# Nanobody substitutions against a Microvirga DUF930 protein

The target is a DUF930 domain-containing protein from Microvirga.

Target sequence: MLPLFEEETRLEQLCDLEAMAQIAALRLFLPDRVVAYAKADTRIVGDTLIADGAAFRSKRLWYGLSFTCGLSANRQAVESFAFTLGSEIPQRLWEKYNLPDPSLDSD

Starting nanobody, numbered sequentially along the chain: QVQLVESGGGLVQAGGSLRLSCAASGFTKRVWRMEWYRQAPGKEREGVARIRSNGHGTRYADSVKGRFTISRDNAKNTVYLQMNSLKPEDTAVYYCNVLLITNSVIDPRYWGQGTQVTVSA

The two are predicted to dock like this:
Amino acid sequence: MLPLFEEETRLEQLCDLEAMAQIAALRLFLPDRVVAYAKADTRIVGDTLIADGAAFRSKRLWYGLSFTCGLSANRQAVESFAFTLGSEIPQRLWEKYNLPDPSLDSD
Amino acid sequence: QVQLVESGGGLVQAGGSLRLSCAASGFTKRVWRMEWYRQAPGKEREGVARIRSNGHGTRYADSVKGRFTISRDNAKNTVYLQMNSLKPEDTAVYYCNVLLITNSVIDPRYWGQGTQVTVSA
């Protein structure tokens, strides 16, 4: 098992990939990035990662996202996933909410 | 290139204090998460403290809560770890890292070379 903060990052990224797939399946957005810890830190309860302040990006805009990501016992796979989409996050709030700005990142 | 330079380590008596600095350079991104880790001889590396670039969401390992404080100076791209009430158990090489929150699917992580902290009884 990775150290405390490294393991949380691994789990966040695993759940972020599932979030993108689940949102894409709605056929309403083209998600290409999820940040699980945008507005708030994630929490882990048992084998469940909870992201109450997540965000996803579609077509260079950020939207709110809340999800619950159930992990396998060995924490290598997502076993269950539930989410709620939020409204567009105004660009003036992106830095405050830990969100990268594609127009400013040239590299 | 992204570079992280830790400083402020040294030898201190139990009960004393040290302030570690982690100066980051080589990136222009304003959105990041920085963490302090430590590794004592013969032990696994462990997370100590975490801070986000916006100042929210500080986290601490249970073993250091109430004694260590993480803080930041974004103008200098520098993160600090104030270590008070030091114990011999805090003896370790302290490493910082930065997780750059980018437009890519995978956020890159960069590590410093570490600074030694030794707490004598």

All structures and binding outcomes described here were computed, and none was measured.

1. R50F/T102S/I106L was predicted to be harmful. In CDR2, R50 had packed against target F5 and formed a salt bridge with target E8; phenylalanine kept only the packing. In CDR3, S102 lost a backbone hydrogen bond to target R33, while L106 settled against target Q13. The lost polar contacts probably outweighed the new packing.

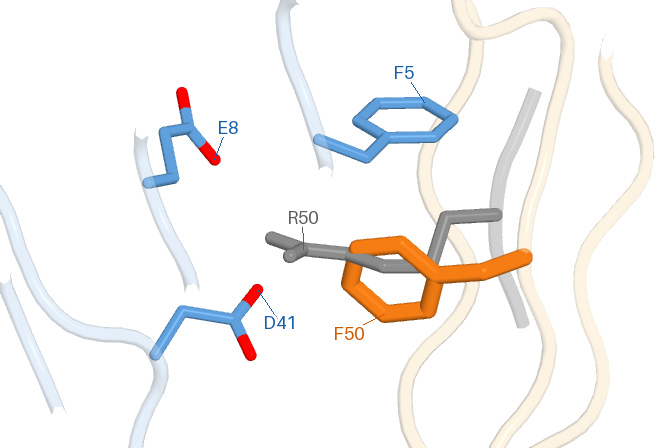
R50F near target F5, E8 and D41, with the old side chain gray, the new one orange and target residues blue. These views use one predicted model apiece and draw its polar contacts as dashes; a bond that most other predictions lack is treated as absent in the text.

2. With R30N/V31N/G47R, predicted affinity fell sharply, and the nanobody could not be placed reliably. In CDR1, R30 had paired with target E95, and V31 had rested on target E95, N98 and L99. Framework G47 had lain beside target P3, L4 and F5, where an arginine may not have fitted.

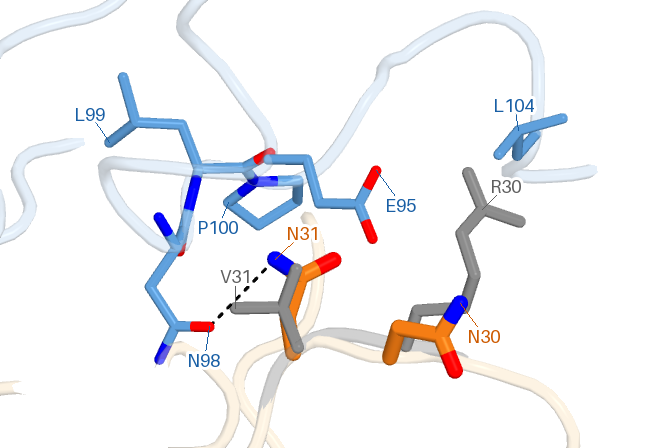
V31N and R30N with target E95, N98, L99, P100 and L104.

3. R52K/I101P was computed to be favorable and became the best design so far. K52 kept a hydrogen bond to the backbone of target Y37 and packed on target Y37 and N98, though the arginine's bonds to target A38 and D41 were gone. P101 retained only the packing on target P100. Fewer contacts did not explain a gain, but proline may have stiffened CDR3 in a useful shape.

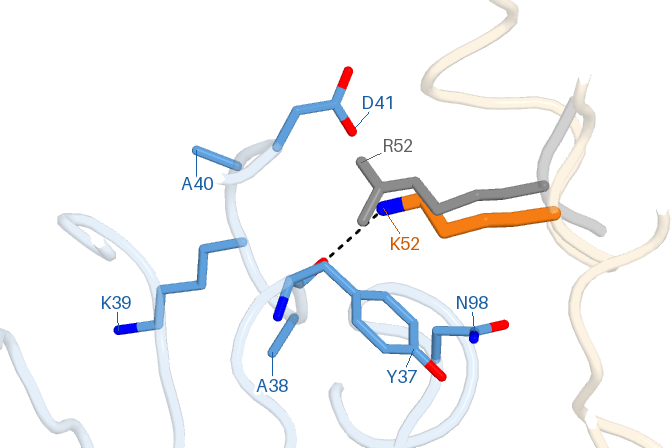
R52K with target Y37, A38, K39, A40, D41 and N98.

4. The R30Y/R50F mutant was expected to be a much weaker binder. Y30 gave up the salt bridge to target E95 and only grazed target D101, F50 again lacked the bridge to target E8, and the nanobody shifted. Both mutants carrying F50 had fared poorly, suggesting that packing on target F5 was not enough.

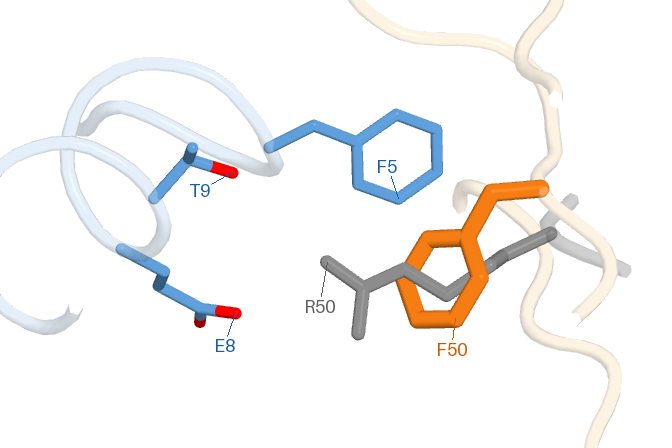
R50F with target F5, E8 and T9.

5. K29R/A49S/D107A left predicted affinity about the same. R29 lost the lysine's salt bridges to target D105 and D107, and A107 traded a bridge to target R33 for a backbone hydrogen bond to target Q13. Framework position 49 stayed marginal. Those bridges seemed dispensable, perhaps offset by new CDR2 hydrogen bonds to target N98.

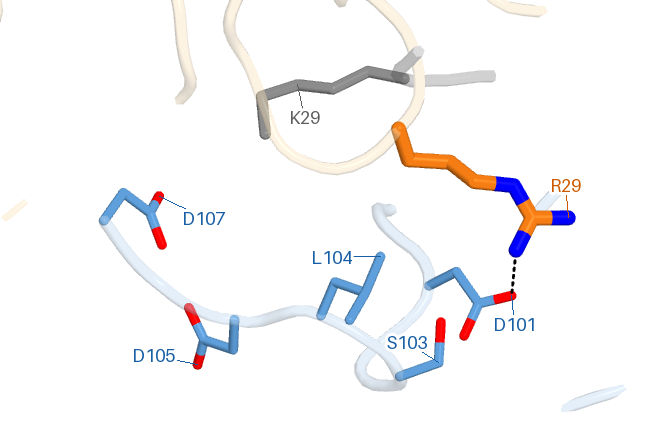
K29R with target D101, S103, L104, D105 and D107.

6. Predicted affinity decreased with V31I/P101A/T102A. I31 merely brushed target N98, where valine had packed on target E95, N98 and L99. A101 still touched target P100 but lacked proline's rigidity, and A102 lost the backbone hydrogen bond to target R33. A looser CDR3 was one possible cause.

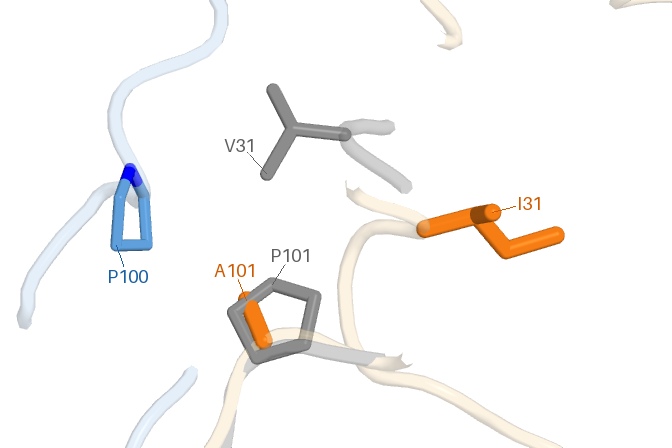
V31I and P101A near target P100, with the old binder laid onto the new pose.

7. G47S/L99G was computed to be unfavorable. S47 gained hydrogen bonds to the backbone of target L4 and F5 and packed on the latter, but G99 no longer reached target T9. Removing the leucine may have left a gap and made CDR3 more flexible, although a cost from serine could not be excluded.

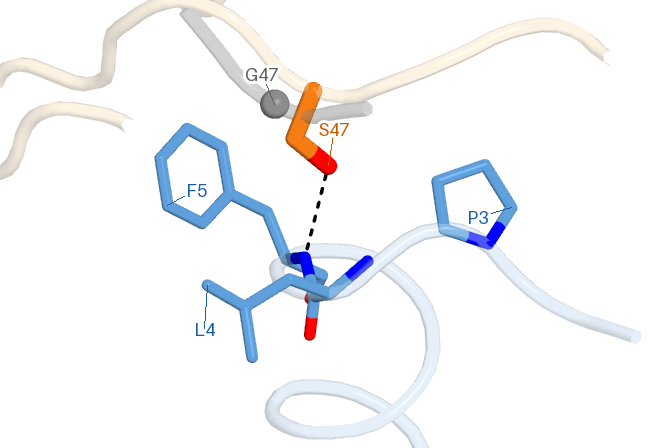
G47S with target P3, L4 and F5.

8. V48L/R50H/S104V was predicted to be very harmful. H50, shorter than arginine and mostly uncharged, lost the salt bridge to target E8 and most of the packing on target F5. Positions 48 and 104 had scarcely touched the target before or after, making the loss of R50 the likeliest cause.

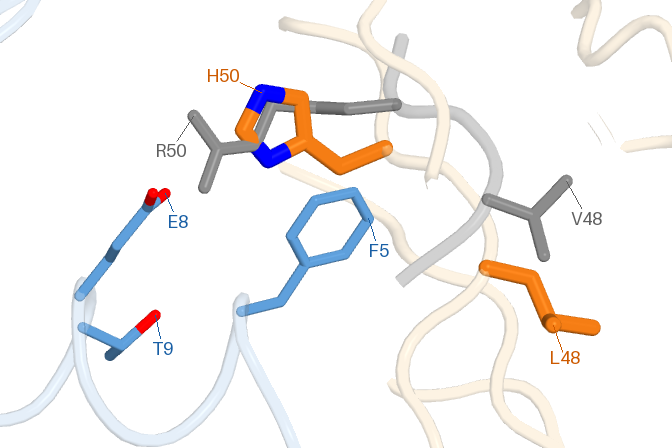
R50H and V48L with target F5, E8 and T9.

9. V31L/S53L/V105A was predicted to be harmless, but no improvement. L31 lost the valine's contacts, and A105 largely withdrew from target L17 and M20. Meanwhile L53 packed on target N98 and bonded to it through the backbone, and nanobody W32 met target P100 and L104. These gains may have balanced the losses.

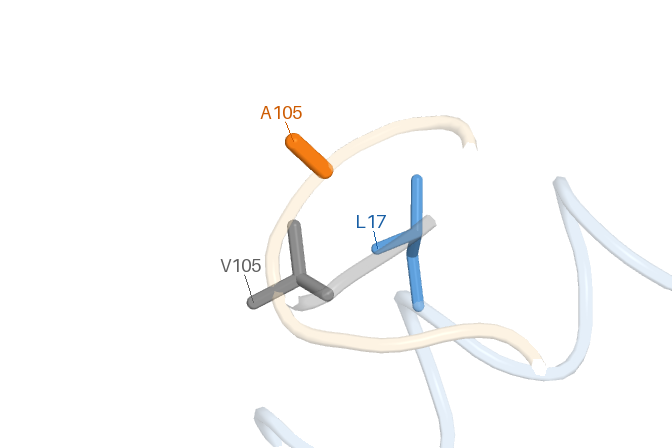
V105A near target L17, with the old binder laid onto the new pose.

10. For F27E/G47K, predicted affinity dropped steeply, and no reliable binding position emerged. F27 in CDR1 had only skimmed target D107, though glutamate could have repelled it or disturbed the loop. This was the second long, positive side chain at 47 to accompany such a result, suggesting crowding against target P3 to F5.

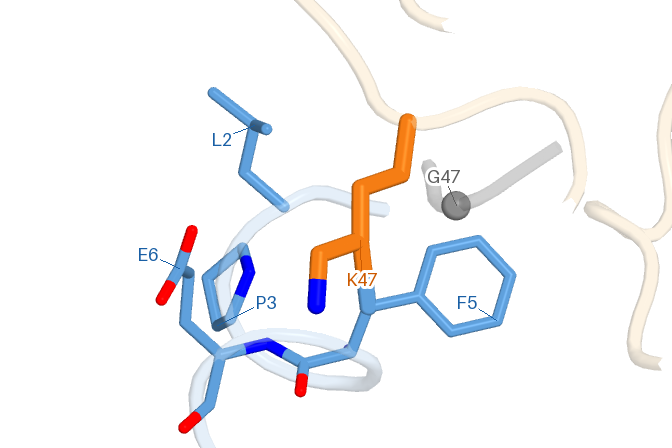
G47K with target L2, P3, F5 and E6.

11. L100R/V105I/R109F, all in CDR3, increased predicted affinity and became the best design so far. F109 replaced a hydrogen bond to target T9 with packing, R100 came just within reach of target D107, and I105 left target L17 and M20. The nanobody shifted, letting R50 hydrogen-bond to target T9 and the backbone of target F5. The benefit may have come from this reseating.

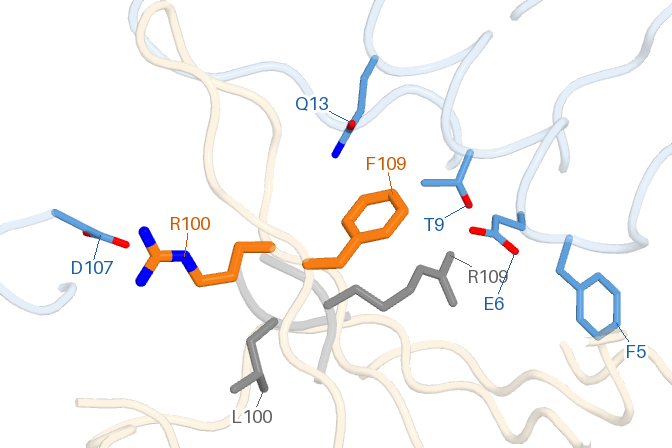
R109F and L100R with target F5, E6, T9, Q13 and D107.

12. K52R/S53G/F109R gave what was expected to be a weaker binder. K52 had by now gained a salt bridge to target D41; arginine kept it but packed on target A40 and D41 instead of Y37 and N98. G53 lost the serine's hydrogen bonds to target N98. Although R109 regained its bond to target T9, the nanobody moved and R50 lost its bond to the target F5 backbone, plausibly adding to the cost.

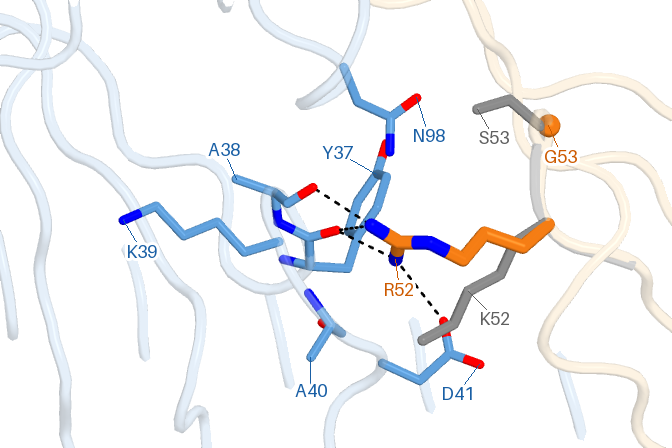
K52R and S53G with target Y37 to D41 and N98, the old binder laid onto the new pose.

13. L99I/R100L/P101L was computed to be unfavorable. I99 had less contact with target T9, and L100 made no lasting contact. L101 still packed on target V35 and P100, exchanging target R33 for Y37. However, the pose changed and nanobody T102 lost a hydrogen bond to target D16, consistent with proline having shaped the loop.

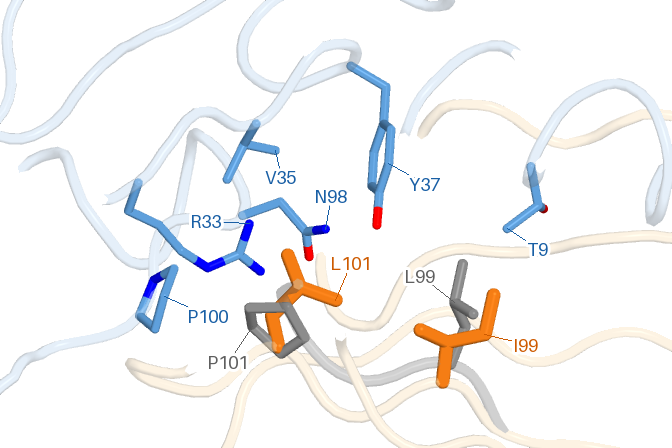
P101L and L99I with target T9, R33, V35, Y37, N98 and P100, the old binder laid onto the new pose.

14. Predicted affinity went down with K52R/S53G/N54H. R52 again moved toward target A40 while keeping the bridge to target D41. H54 bonded to target E95 and packed on target E95 and K96, giving up the asparagine's hydrogen bonds to target K96 and N98. With G53, all three positions had lost their hold on target N98, a likely reason for the decline.

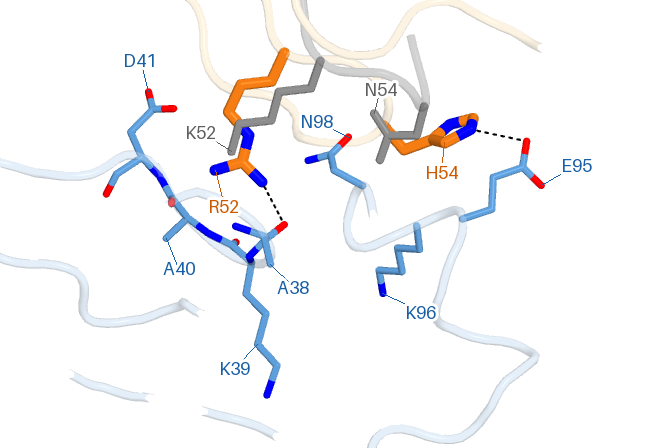
K52R and N54H with target A38 to D41, E95, K96 and N98.

15. A49Y/P101I/T102R was predicted to be harmful. Y49 remained peripheral, and I101 preserved the packing on target R33, V35 and P100. The clearest loss was at 102, where threonine had packed on target Q13, D16 and L17, hydrogen-bonded to D16, and paired backbones with the target strand at V34. Arginine did none of this, perhaps being too long for the site.

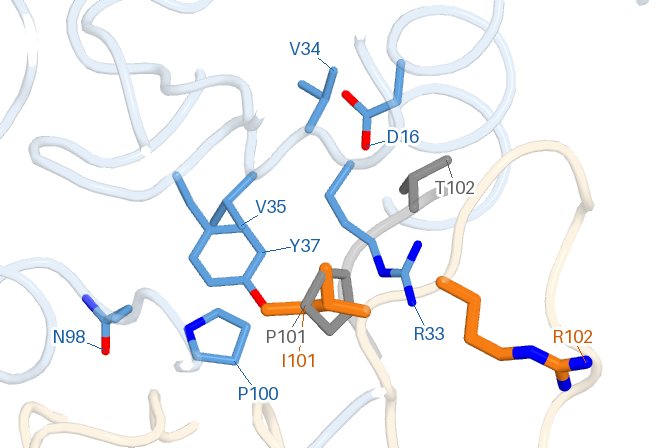
P101I and T102R with target D16, R33, V34, V35, Y37, N98 and P100.

16. V48L/S104T/F109P was expected to be a stronger binder and became the best design so far. L48 stayed marginal, T104 added faint contacts with target P31 and D32, and P109 left target T9. Nanobody P101 gained a backbone hydrogen bond to target R33, though nanobody R100 drew near that same positive charge. The contacts explained little; a second proline may have steadied CDR3.

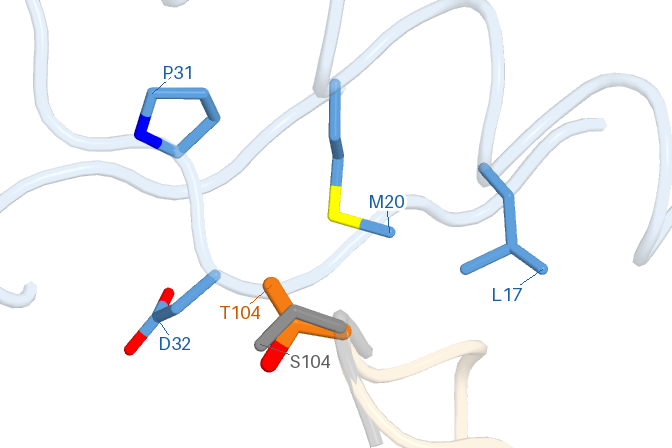
S104T with target L17, M20, P31 and D32.

17. R30D/I105V was computed to be roughly neutral and was not kept. D30 lost the packing on target E95 and a hydrogen bond to the target L99 backbone, but nanobody V31 picked up target L99 and P100. V105 only grazed target L17. Tolerance of a charge reversal suggested that R30 was not essential here.

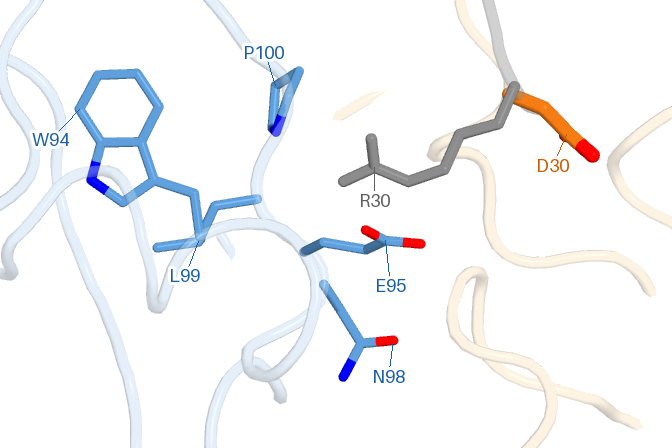
R30D with target W94, E95, N98, L99 and P100.

The best design overall was mutant 16, carrying V48L/R52K/L100R/P101 in place of I101, together with S104T/V105I/R109P, relative to the start. It had a confidently modelled interface and was predicted to bind far better than the starting nanobody.

Final sequence: QVQLVESGGGLVQAGGSLRLSCAASGFTKRVWRMEWYRQAPGKEREGLARIKSNGHGTRYADSVKGRFTISRDNAKNTVYLQMNSLKPEDTAVYYCNVLRPTNTIIDPPYWGQGTQVTVSA

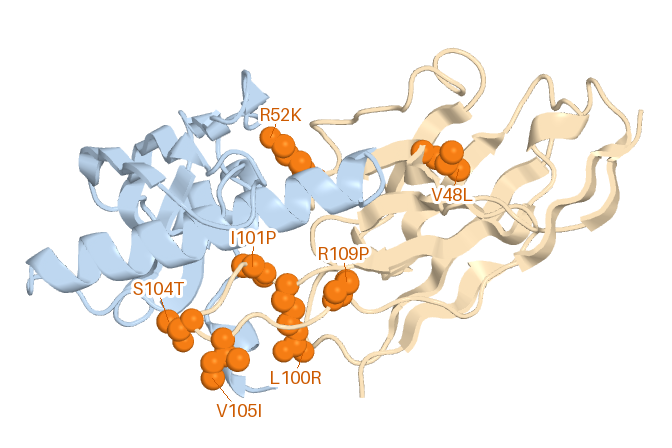
The final complex, with the target pale blue, the nanobody pale orange and side chains that differ from the start as orange spheres.

Since substitutions always came in groups, each preference remained an inference. The predictions favored positive side chains facing the target's acidic first helix: nanobody R50 and R59 on E8, R45 on E6, and R33 on E12. Of these, only R50 was varied, and every replacement accompanied a loss; arginine there combined charge pairing, hydrogen bonding and packing on target F5. Nearby, glycine was favored at 47 and leucine at 99.

In CDR2, the predictions favored lysine at 52, between target Y37, D41 and N98, with S53 and N54 holding target N98. In CDR3, they favored proline at 101 against target V35 and P100, and threonine at 102 to reach target D16 and pair with the strand at V34. Proline also suited 109, without steady target contact. Positions 29, 30 and 105 tolerated some change. The substitutions to avoid were long, positive residues at 47, aromatic ones at 50, and those that loosened CDR2 from target N98 or displaced T102.